Mutations in a nanobody designed against a DUF1488 domain-containing protein

The target is a DUF1488 domain-containing protein from Chitinolyticbacter meiyuanensis.

Target sequence: MNAPIRFALGCSFDFDRNGVAFYATHNGEEILCLVSEEALQEHFGADGGAQAFIDAFEFHRIEIERVAEKRIRNGDQEPIMLVSRDF

Starting nanobody (VHH), numbered sequentially along the chain: QVQLVESGGGLVQAGGSLRLSCAASGYISSNTLMGWFRQAPGKEREGVAAMGWDTGSTLYADSVKGRFTISRDKGKNTVYLQMDSLKPEDTATYYCAAITRSYGLEPYYQWGQGTQVTVSS

Predicted starting complex, target first:
């Protein structure tokens, strides 16, 4: 079945991976996604600390989630790591 | 709990300018991101410009950078979008939004009803 992919609204800055972490659910399984600090700075214009990265994520959430969804449907392995090149 | 009312939309020729206003009634917390989204028929809603209510930090979509300017007047509880060098592809319904992150919780979104911007060639 082509089950829907749903994204949780919560997000957090991941200091170990240097990016904003967020989660999708597909086929009843939670999938870790992350958009890199580099992508948030270079493509989405974030400037500042962790709050600026979170703000950029929230502002561009629809585009970021759309890209993550494509990667998930492509069968890419977790964590789904989004970098500038993915945009 | 804030109520958002947009104004300033209309019909303008390509190359022209418009200024949108979004008046907020009620409390706006310091961690609120205020901004503008737009949606053209058959397209997904997309972010246009946003500003941290307390910090004044701004965010812009690449497609509007250099042409649009977001600003705020805290005394009037209002955010503005100055739109210059308008193009037909800017035609859309523009929505004001308030995005508030509660500590440890999911973001809380509030939306205005929208104002139409139409750019003729």
């Amino acid at each position: 079945m082509n089950a829907p992919i749903r994204f949780a609204l919560g997000c957090s800055f991941d200091f170990d991976r240097n990016g904003v972490a967020f989660y999708a659910t597909h086929n009843g399984e939670e999938i870790l996604c992350l958009v890199s600090e580099e992508a948030l700075q270079e493509h989405f214009g974030a400037d500042g600390g962790a709050q600026a990265f979170i703000d950029a994520f929230e502002f561009h959430r629809i585009e970021i989630e759309r890209v993550a969804e494509k990667r998930i449907r492509n069968g890419d392995q977790e964590p789904i790591m989004l970098v500038s090149r993915d945009f | 709990q804030v109520q958002l009312v947009e104004s300033g939309g209309g019909l303008v020729q390509a190359g022209g300018s418009l200024r949108l206003s979004c008046a907020a009634s009620g409390y706006i917390s310091s961690n609120t991101l205020m901004g503008w989204f737009r949606q053209a028929p058959g397209k997904e809603r997309e972010g246009v410009a946003a500003m941290g209510w307390d910090t004044g930090s701004t965010l812009y979509a690449d497609s509007v950078k250099g042409r649009f300017t977001i600003s705020r007047d805290k005394g009037k509880n209002t955010v503005y979008l100055q739109m210059d060098s308008l193009k037909p592809e800017d035609t859309a319904t523009y929505y004001c939004a308030a995005i508030t992150r509660s500590y440890g919780l999911e973001p809380y979104y509030q939306w205005g009803q929208g104002t139409q911007v139409t750019v003729s060639s």

Every structure and binding outcome described here is computed, and nothing has been measured.

Step 1 makes L33I in the binder's CDR1. Bearing this substitution, the binder is predicted to bind less strongly than the starting design, which remains the running best. Isoleucine keeps leucine's size and hydrophobicity but branches closer to the backbone. Neither design docks reliably, so no contact explains the loss.

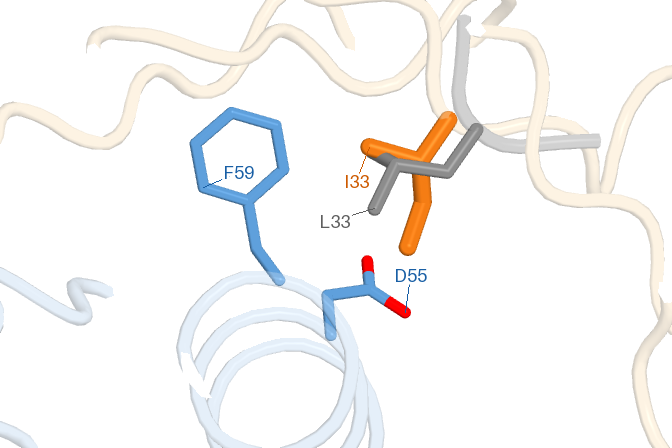
L33I near target D55 and F59, with the old side chain in gray, the new one in orange and target residues in blue. These views use one predicted model apiece and draw its polar contacts as dashes; the discussion ignores those that don't recur across predictions.

Step 2 makes Y109F in CDR3. If tested, it is expected to come out behind the running best. The mutation keeps the aromatic ring and removes the hydroxyl that can form hydrogen bonds. With the binder's placement still uncertain, that group cannot be assigned a target partner.

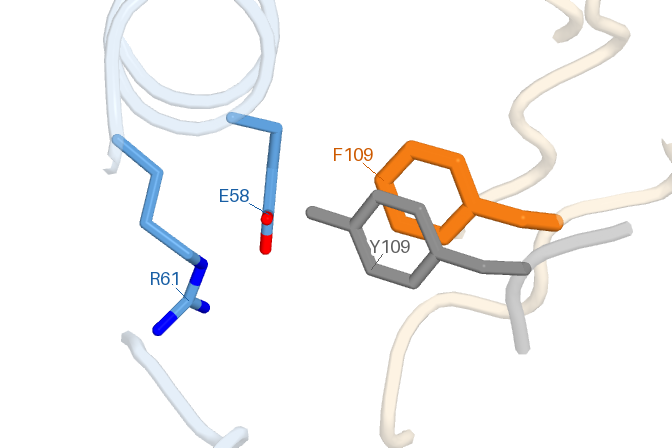
Y109F with target E58 and R61.

Step 3 returns to CDR1 with L33G, which appears to impair predicted binding. Glycine removes the side chain and loosens the backbone. There is again no dependable model of the complex, but leucine is now favored over both an isomer and the smallest residue.

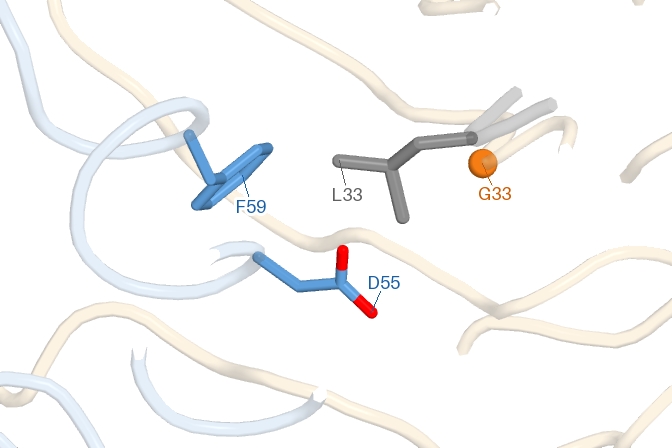
L33G with target D55 and F59.

Step 4 pairs A50G and L59F in CDR2. Bearing both, the binder has about the same predicted strength, and neither is kept. One mutation removes a methyl group and the other adds aromatic bulk. The docking stays unresolved, and their separate effects are unknown.

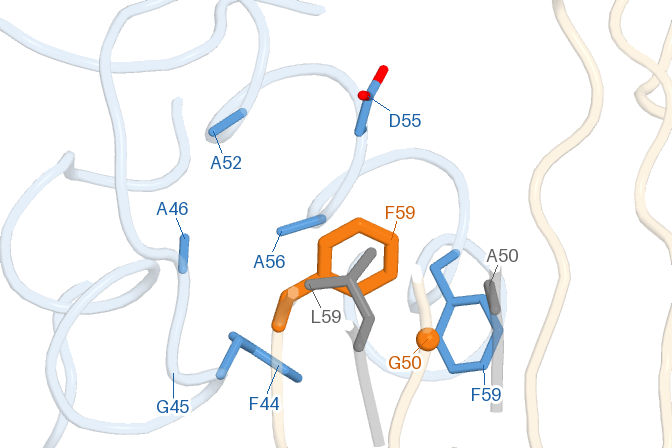
Binder mutations A50G and L59F with target F44, G45, D55, A56 and F59.

Step 5 makes P107S in CDR3, which is expected to come out level with the running best. Replacing the rigid proline with a small polar residue should free the loop, but no settled binding mode emerges.

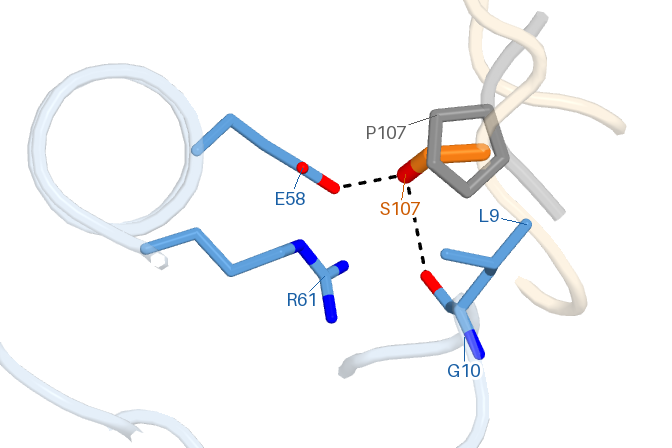
P107S with target L9, G10, E58 and R61.

Step 6 combines P107R and Y109S in CDR3. The pair appears to have little effect on predicted binding and is dropped. Adding a positive charge while removing an aromatic ring changes the loop considerably, yet the binder's position on the target remains undefined.

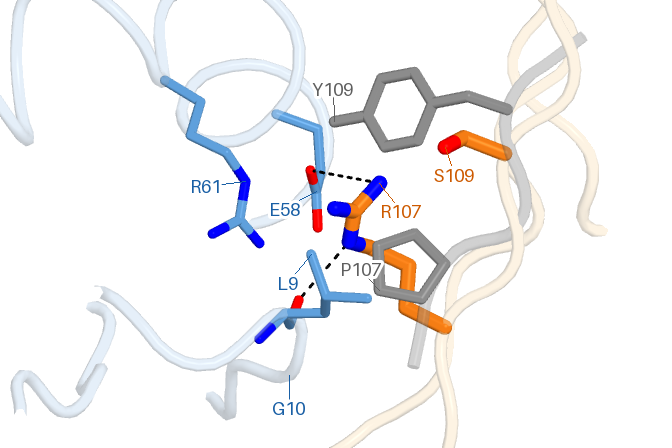
P107R and Y109S with target L9, G10, E58 and R61.

Step 7 makes R101Y, also in CDR3. With this substitution, the binder's computed strength is essentially unchanged. A long cationic side chain becomes a neutral aromatic one, and neither version yields trustworthy contacts.

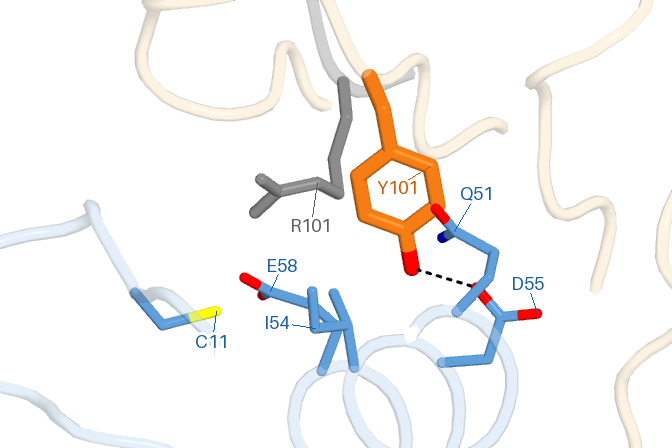
R101Y with target C11, I54, D55 and E58.

Step 8 combines L33Y in CDR1 with R101K in CDR3, and the variant is expected to fall behind the running best. Lysine preserves the charge, while tyrosine adds bulk. The loss fits the earlier sensitivity of binder L33, but without a reliable complex or either mutation alone, its source is uncertain.

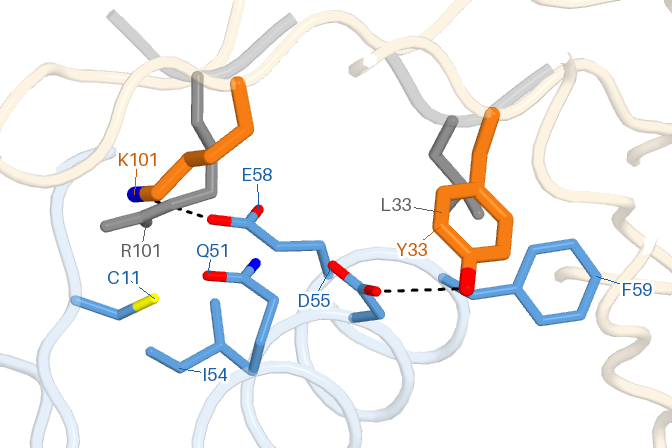
L33Y and R101K with target C11, I54, D55, E58 and F59.

Step 9 makes R101F, which appears to leave predicted binding about where it was. Like tyrosine, phenylalanine removes the charge without settling the binder on the target. The starting design is still the running best.

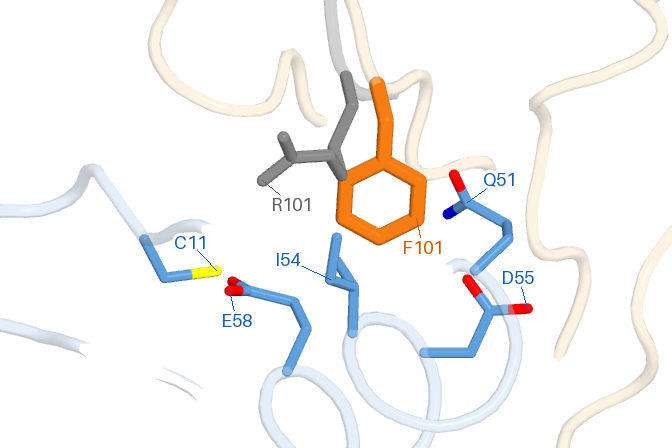
R101F with target C11, I54, D55 and E58.

Step 10 makes Y109H in CDR3. Bearing this substitution, the binder is predicted to bind more strongly, and it becomes the running best. The tyrosine design could not be placed reliably, whereas H109 now rests against target L9 and R61 and forms a hydrogen bond with target E58. Histidine's compact, polar ring may suit a spot where a hydrophobic residue and both kinds of charge meet.

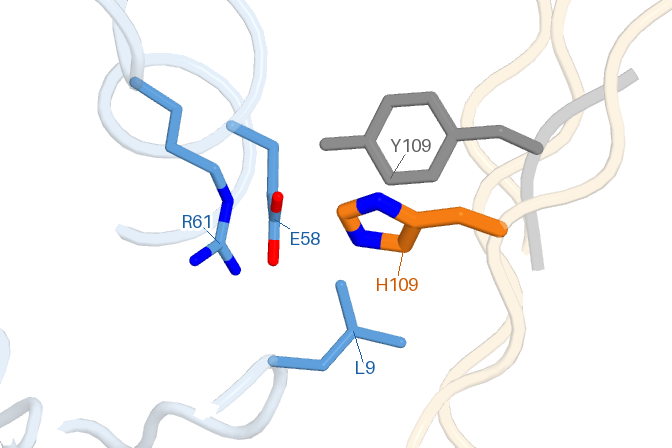
Y109H with target L9, E58 and R61.

Step 11 combines L33G in CDR1 with P107L in CDR3. If tested, the pair is expected to come out far behind the running best. Before the change, binder L33 lies against target D55 and binder P107 against target G10; afterward, the complex is no longer well defined. Losing the leucine's packing is a plausible cause, since L33G alone was unfavorable in step 3, but P107L may also contribute.

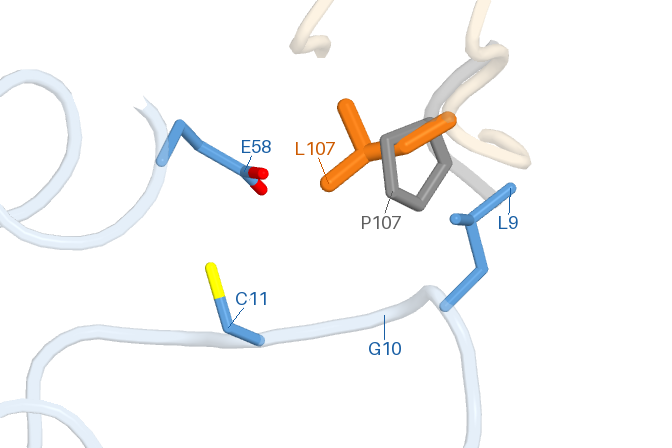
P107L with target L9, G10, C11 and E58, the variant overlaid on the earlier design's pose.

Step 12 makes G52N in CDR2, which appears to improve predicted binding and is carried forward. The glycine has no consistent contact, while the asparagine hydrogen-bonds to target D55, its amide being a natural donor for a carboxylate. Binder R101 moves its salt bridge from target D55 to E58 and gains a hydrogen bond to the backbone of target C11. Binder R45 loses contact with target I62, and binder H109 with target L9. The gain may therefore reflect both the new bond and the rearrangement.

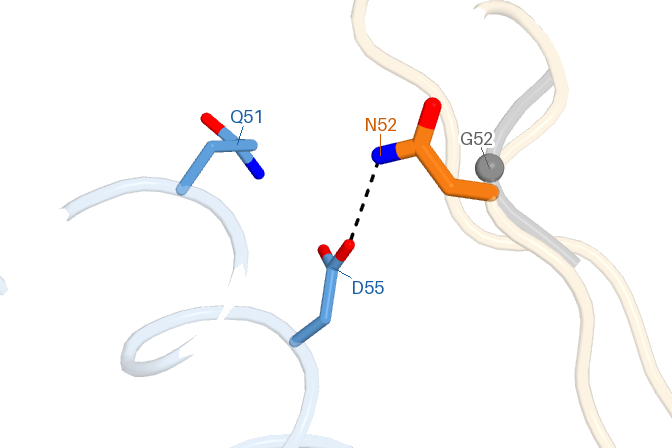
G52N with target Q51 and D55.

Step 13 restores the original CDR3 tyrosine with H109Y. The binder is predicted to bind less strongly, so histidine stays. Both residues hydrogen-bond to target E58, and in the variant binder P107 also touches E58. These contacts do not explain the loss, although they suggest that the hydrogen bond alone is not what distinguishes histidine.

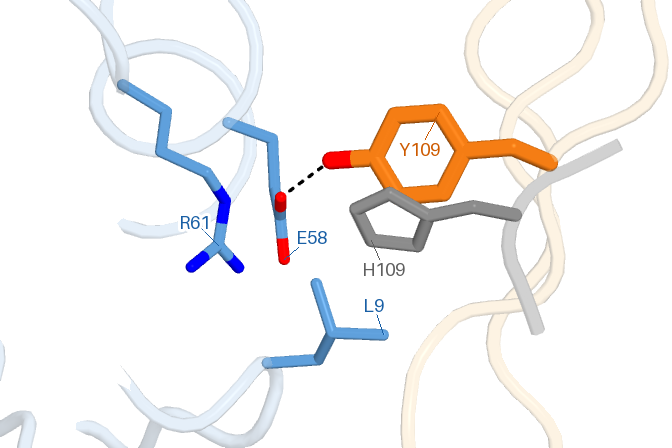
H109Y with target L9, E58 and R61.

Step 14 makes L59M in CDR2, which is expected to come out level with the running best and is not kept. Binder L59 sits against target G45, D55, A56 and F59, and methionine keeps all of these except G45. A flexible hydrophobic chain of similar size seems to cover this patch about as well.

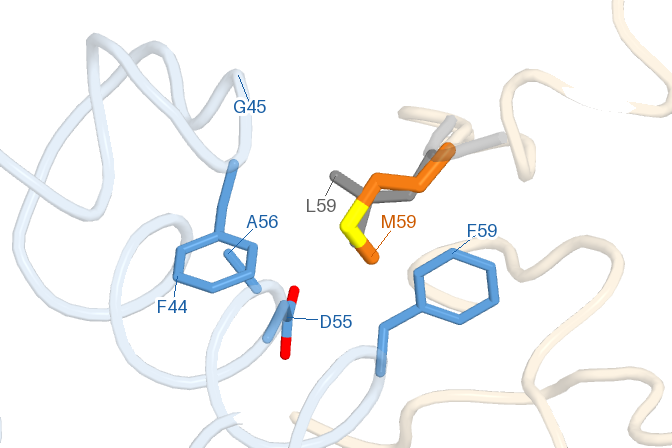
Binder mutation L59M with target G45, D55, A56 and F59.

Step 15 makes H109K in CDR3, which appears to impair predicted binding. Lysine replaces the hydrogen bond to target E58 with a salt bridge, but also brings a positive charge close to target R61. Meanwhile, binder R101 regains its salt bridge with target D55 and loses its bond to the C11 backbone. Repulsion from R61 may outweigh the attraction to E58, a cost that a mostly neutral histidine would avoid.

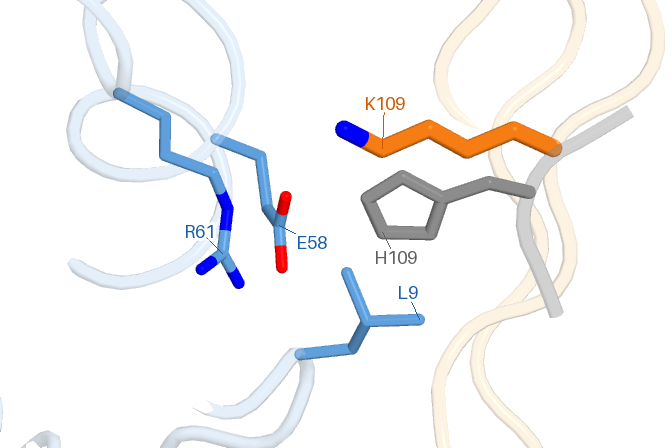
H109K with target L9, E58 and R61.

Step 16 makes N31E in CDR1. Bearing this substitution, the binder has about the same predicted strength, so asparagine is retained. Either side chain only grazes target Q51, which probably leaves the new charge with little to act on. Binder H109 picks up contact with target R61, without evident benefit.

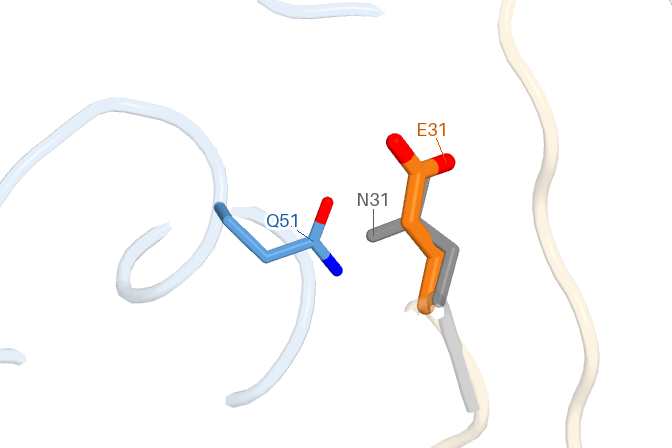
N31E with target Q51.

Step 17 makes R101S in CDR3. It is expected to come out ahead of the running best, and it takes that place. Arginine's salt bridge with target E58, its bond to the C11 backbone and its contact with I54 give way to a serine that lies against E58 and hydrogen-bonds to it. Binder N31 now packs against target Q51, and binder H109 against target L9 and R61. The shorter side chain may let the loops seat more closely, which could be worth more than the salt bridge.

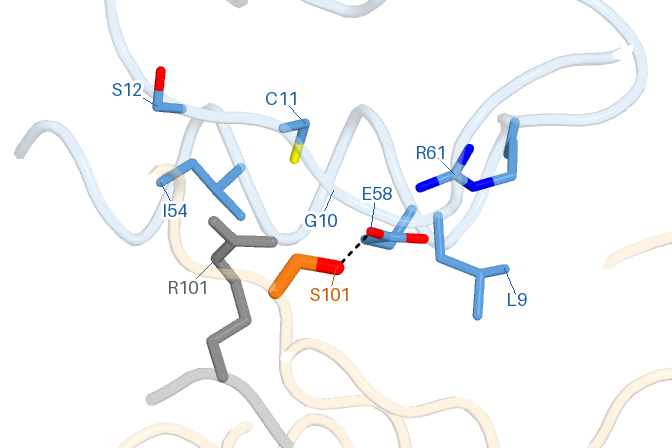
R101S with target C11, I54 and E58.

Step 18 repeats H109Y, now alongside binder S101. The mutation again appears to impair predicted binding and is dropped. Histidine contacts target L9 and R61 and hydrogen-bonds to E58; tyrosine contacts L9 and E58 and hydrogen-bonds to both E58 and R61. However, binder S101 loses its bond to E58. The larger ring may disturb its surroundings, though step 13 showed the same preference without the serine.

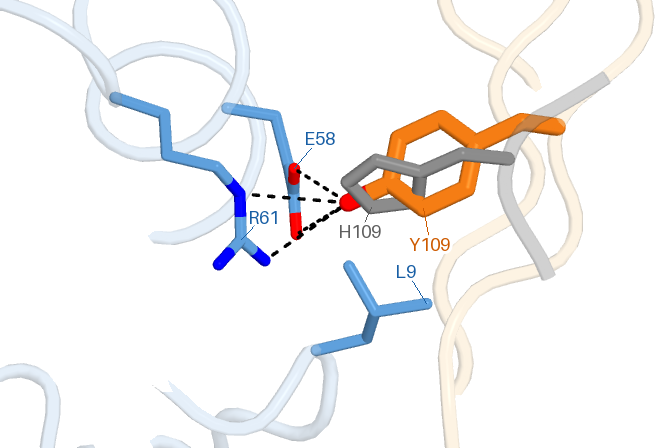
H109Y in the S101 background, with target L9, E58 and R61.

Step 19 combines L105W and P107T in CDR3. Bearing both, the binder is predicted to bind more strongly, and both are kept. Binder L105 has no lasting contact, whereas W105 spreads across target G10, C11, S12, A21, F22 and Y23. Binder T107 keeps proline's contact with target L9 but not G10, and binder Y103 gains contact with target I54. The broad indole ring seems well suited to this loop and strand surface, but neither mutation is tried alone, so the credit belongs to the pair.

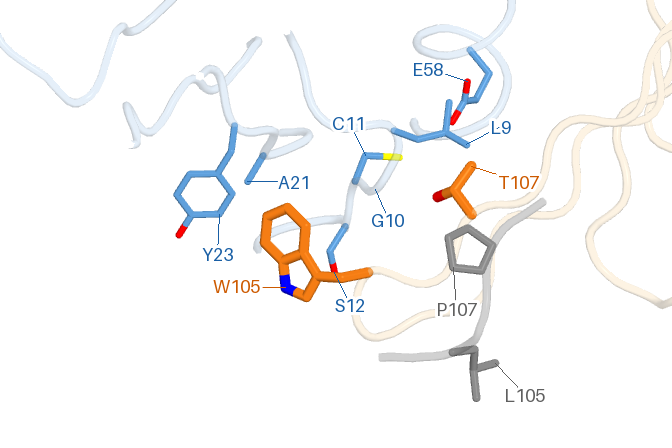
L105W and P107T with target L9, G10, C11, S12, A21 and Y23, the previous binder overlaid on the new pose.

The design from step 19 is the best overall and carries G52N, R101S, L105W, P107T and Y109H. It is predicted to bind far better than the starting design, and its interface is modelled with confidence.

Final sequence: QVQLVESGGGLVQAGGSLRLSCAASGYISSNTLMGWFRQAPGKEREGVAAMNWDTGSTLYADSVKGRFTISRDKGKNTVYLQMDSLKPEDTATYYCAAITSSYGWETYHQWGQGTQVTVSS

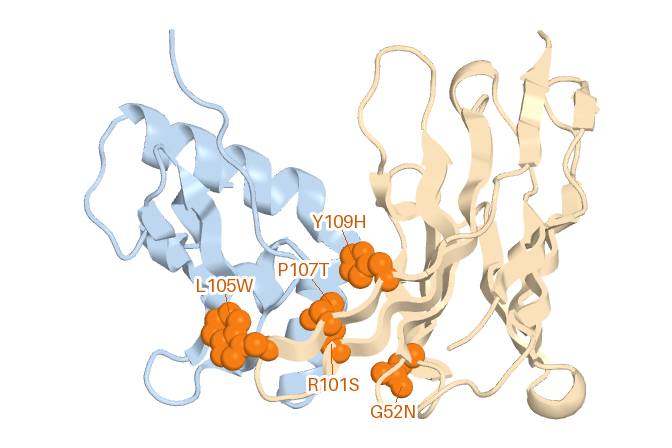
The whole final complex, with the target in pale blue, the binder in pale orange and the side chains that differ from the start as orange spheres.

Against this target, the predictions favor neutral hydrogen-bonding side chains facing the acidic residues of the helix, with hydrophobic packing around them. Binder position 109 is best served by histidine, which bonds to target E58 while resting on L9 and R61. Position 52 favors asparagine, bonded to target D55. Position 101 favors serine over arginine, perhaps for its size, since serine is not among the final design's main contacts. On the adjoining loop and strands, the favored combination is a large aromatic residue at binder position 105, covering target G10 to S12 and A21 to Y23, with threonine at 107 against target L9.

Binder L33 packs against target D55, and binder F37, A50 and L59 gather around target F59, with methionine tolerated in place of L59. Further contacts, not probed by mutation, come from binder I99 on target E58, binder Y103 on target A50 and I54, and framework E44, which touches target I62 and forms a salt bridge with R66. The predictions argue against replacing binder L33, returning to tyrosine at position 109, or placing lysine there beside target R61. They also suggest that an extra salt bridge or hydrogen bond is worth having only if the neighboring interactions accommodate it.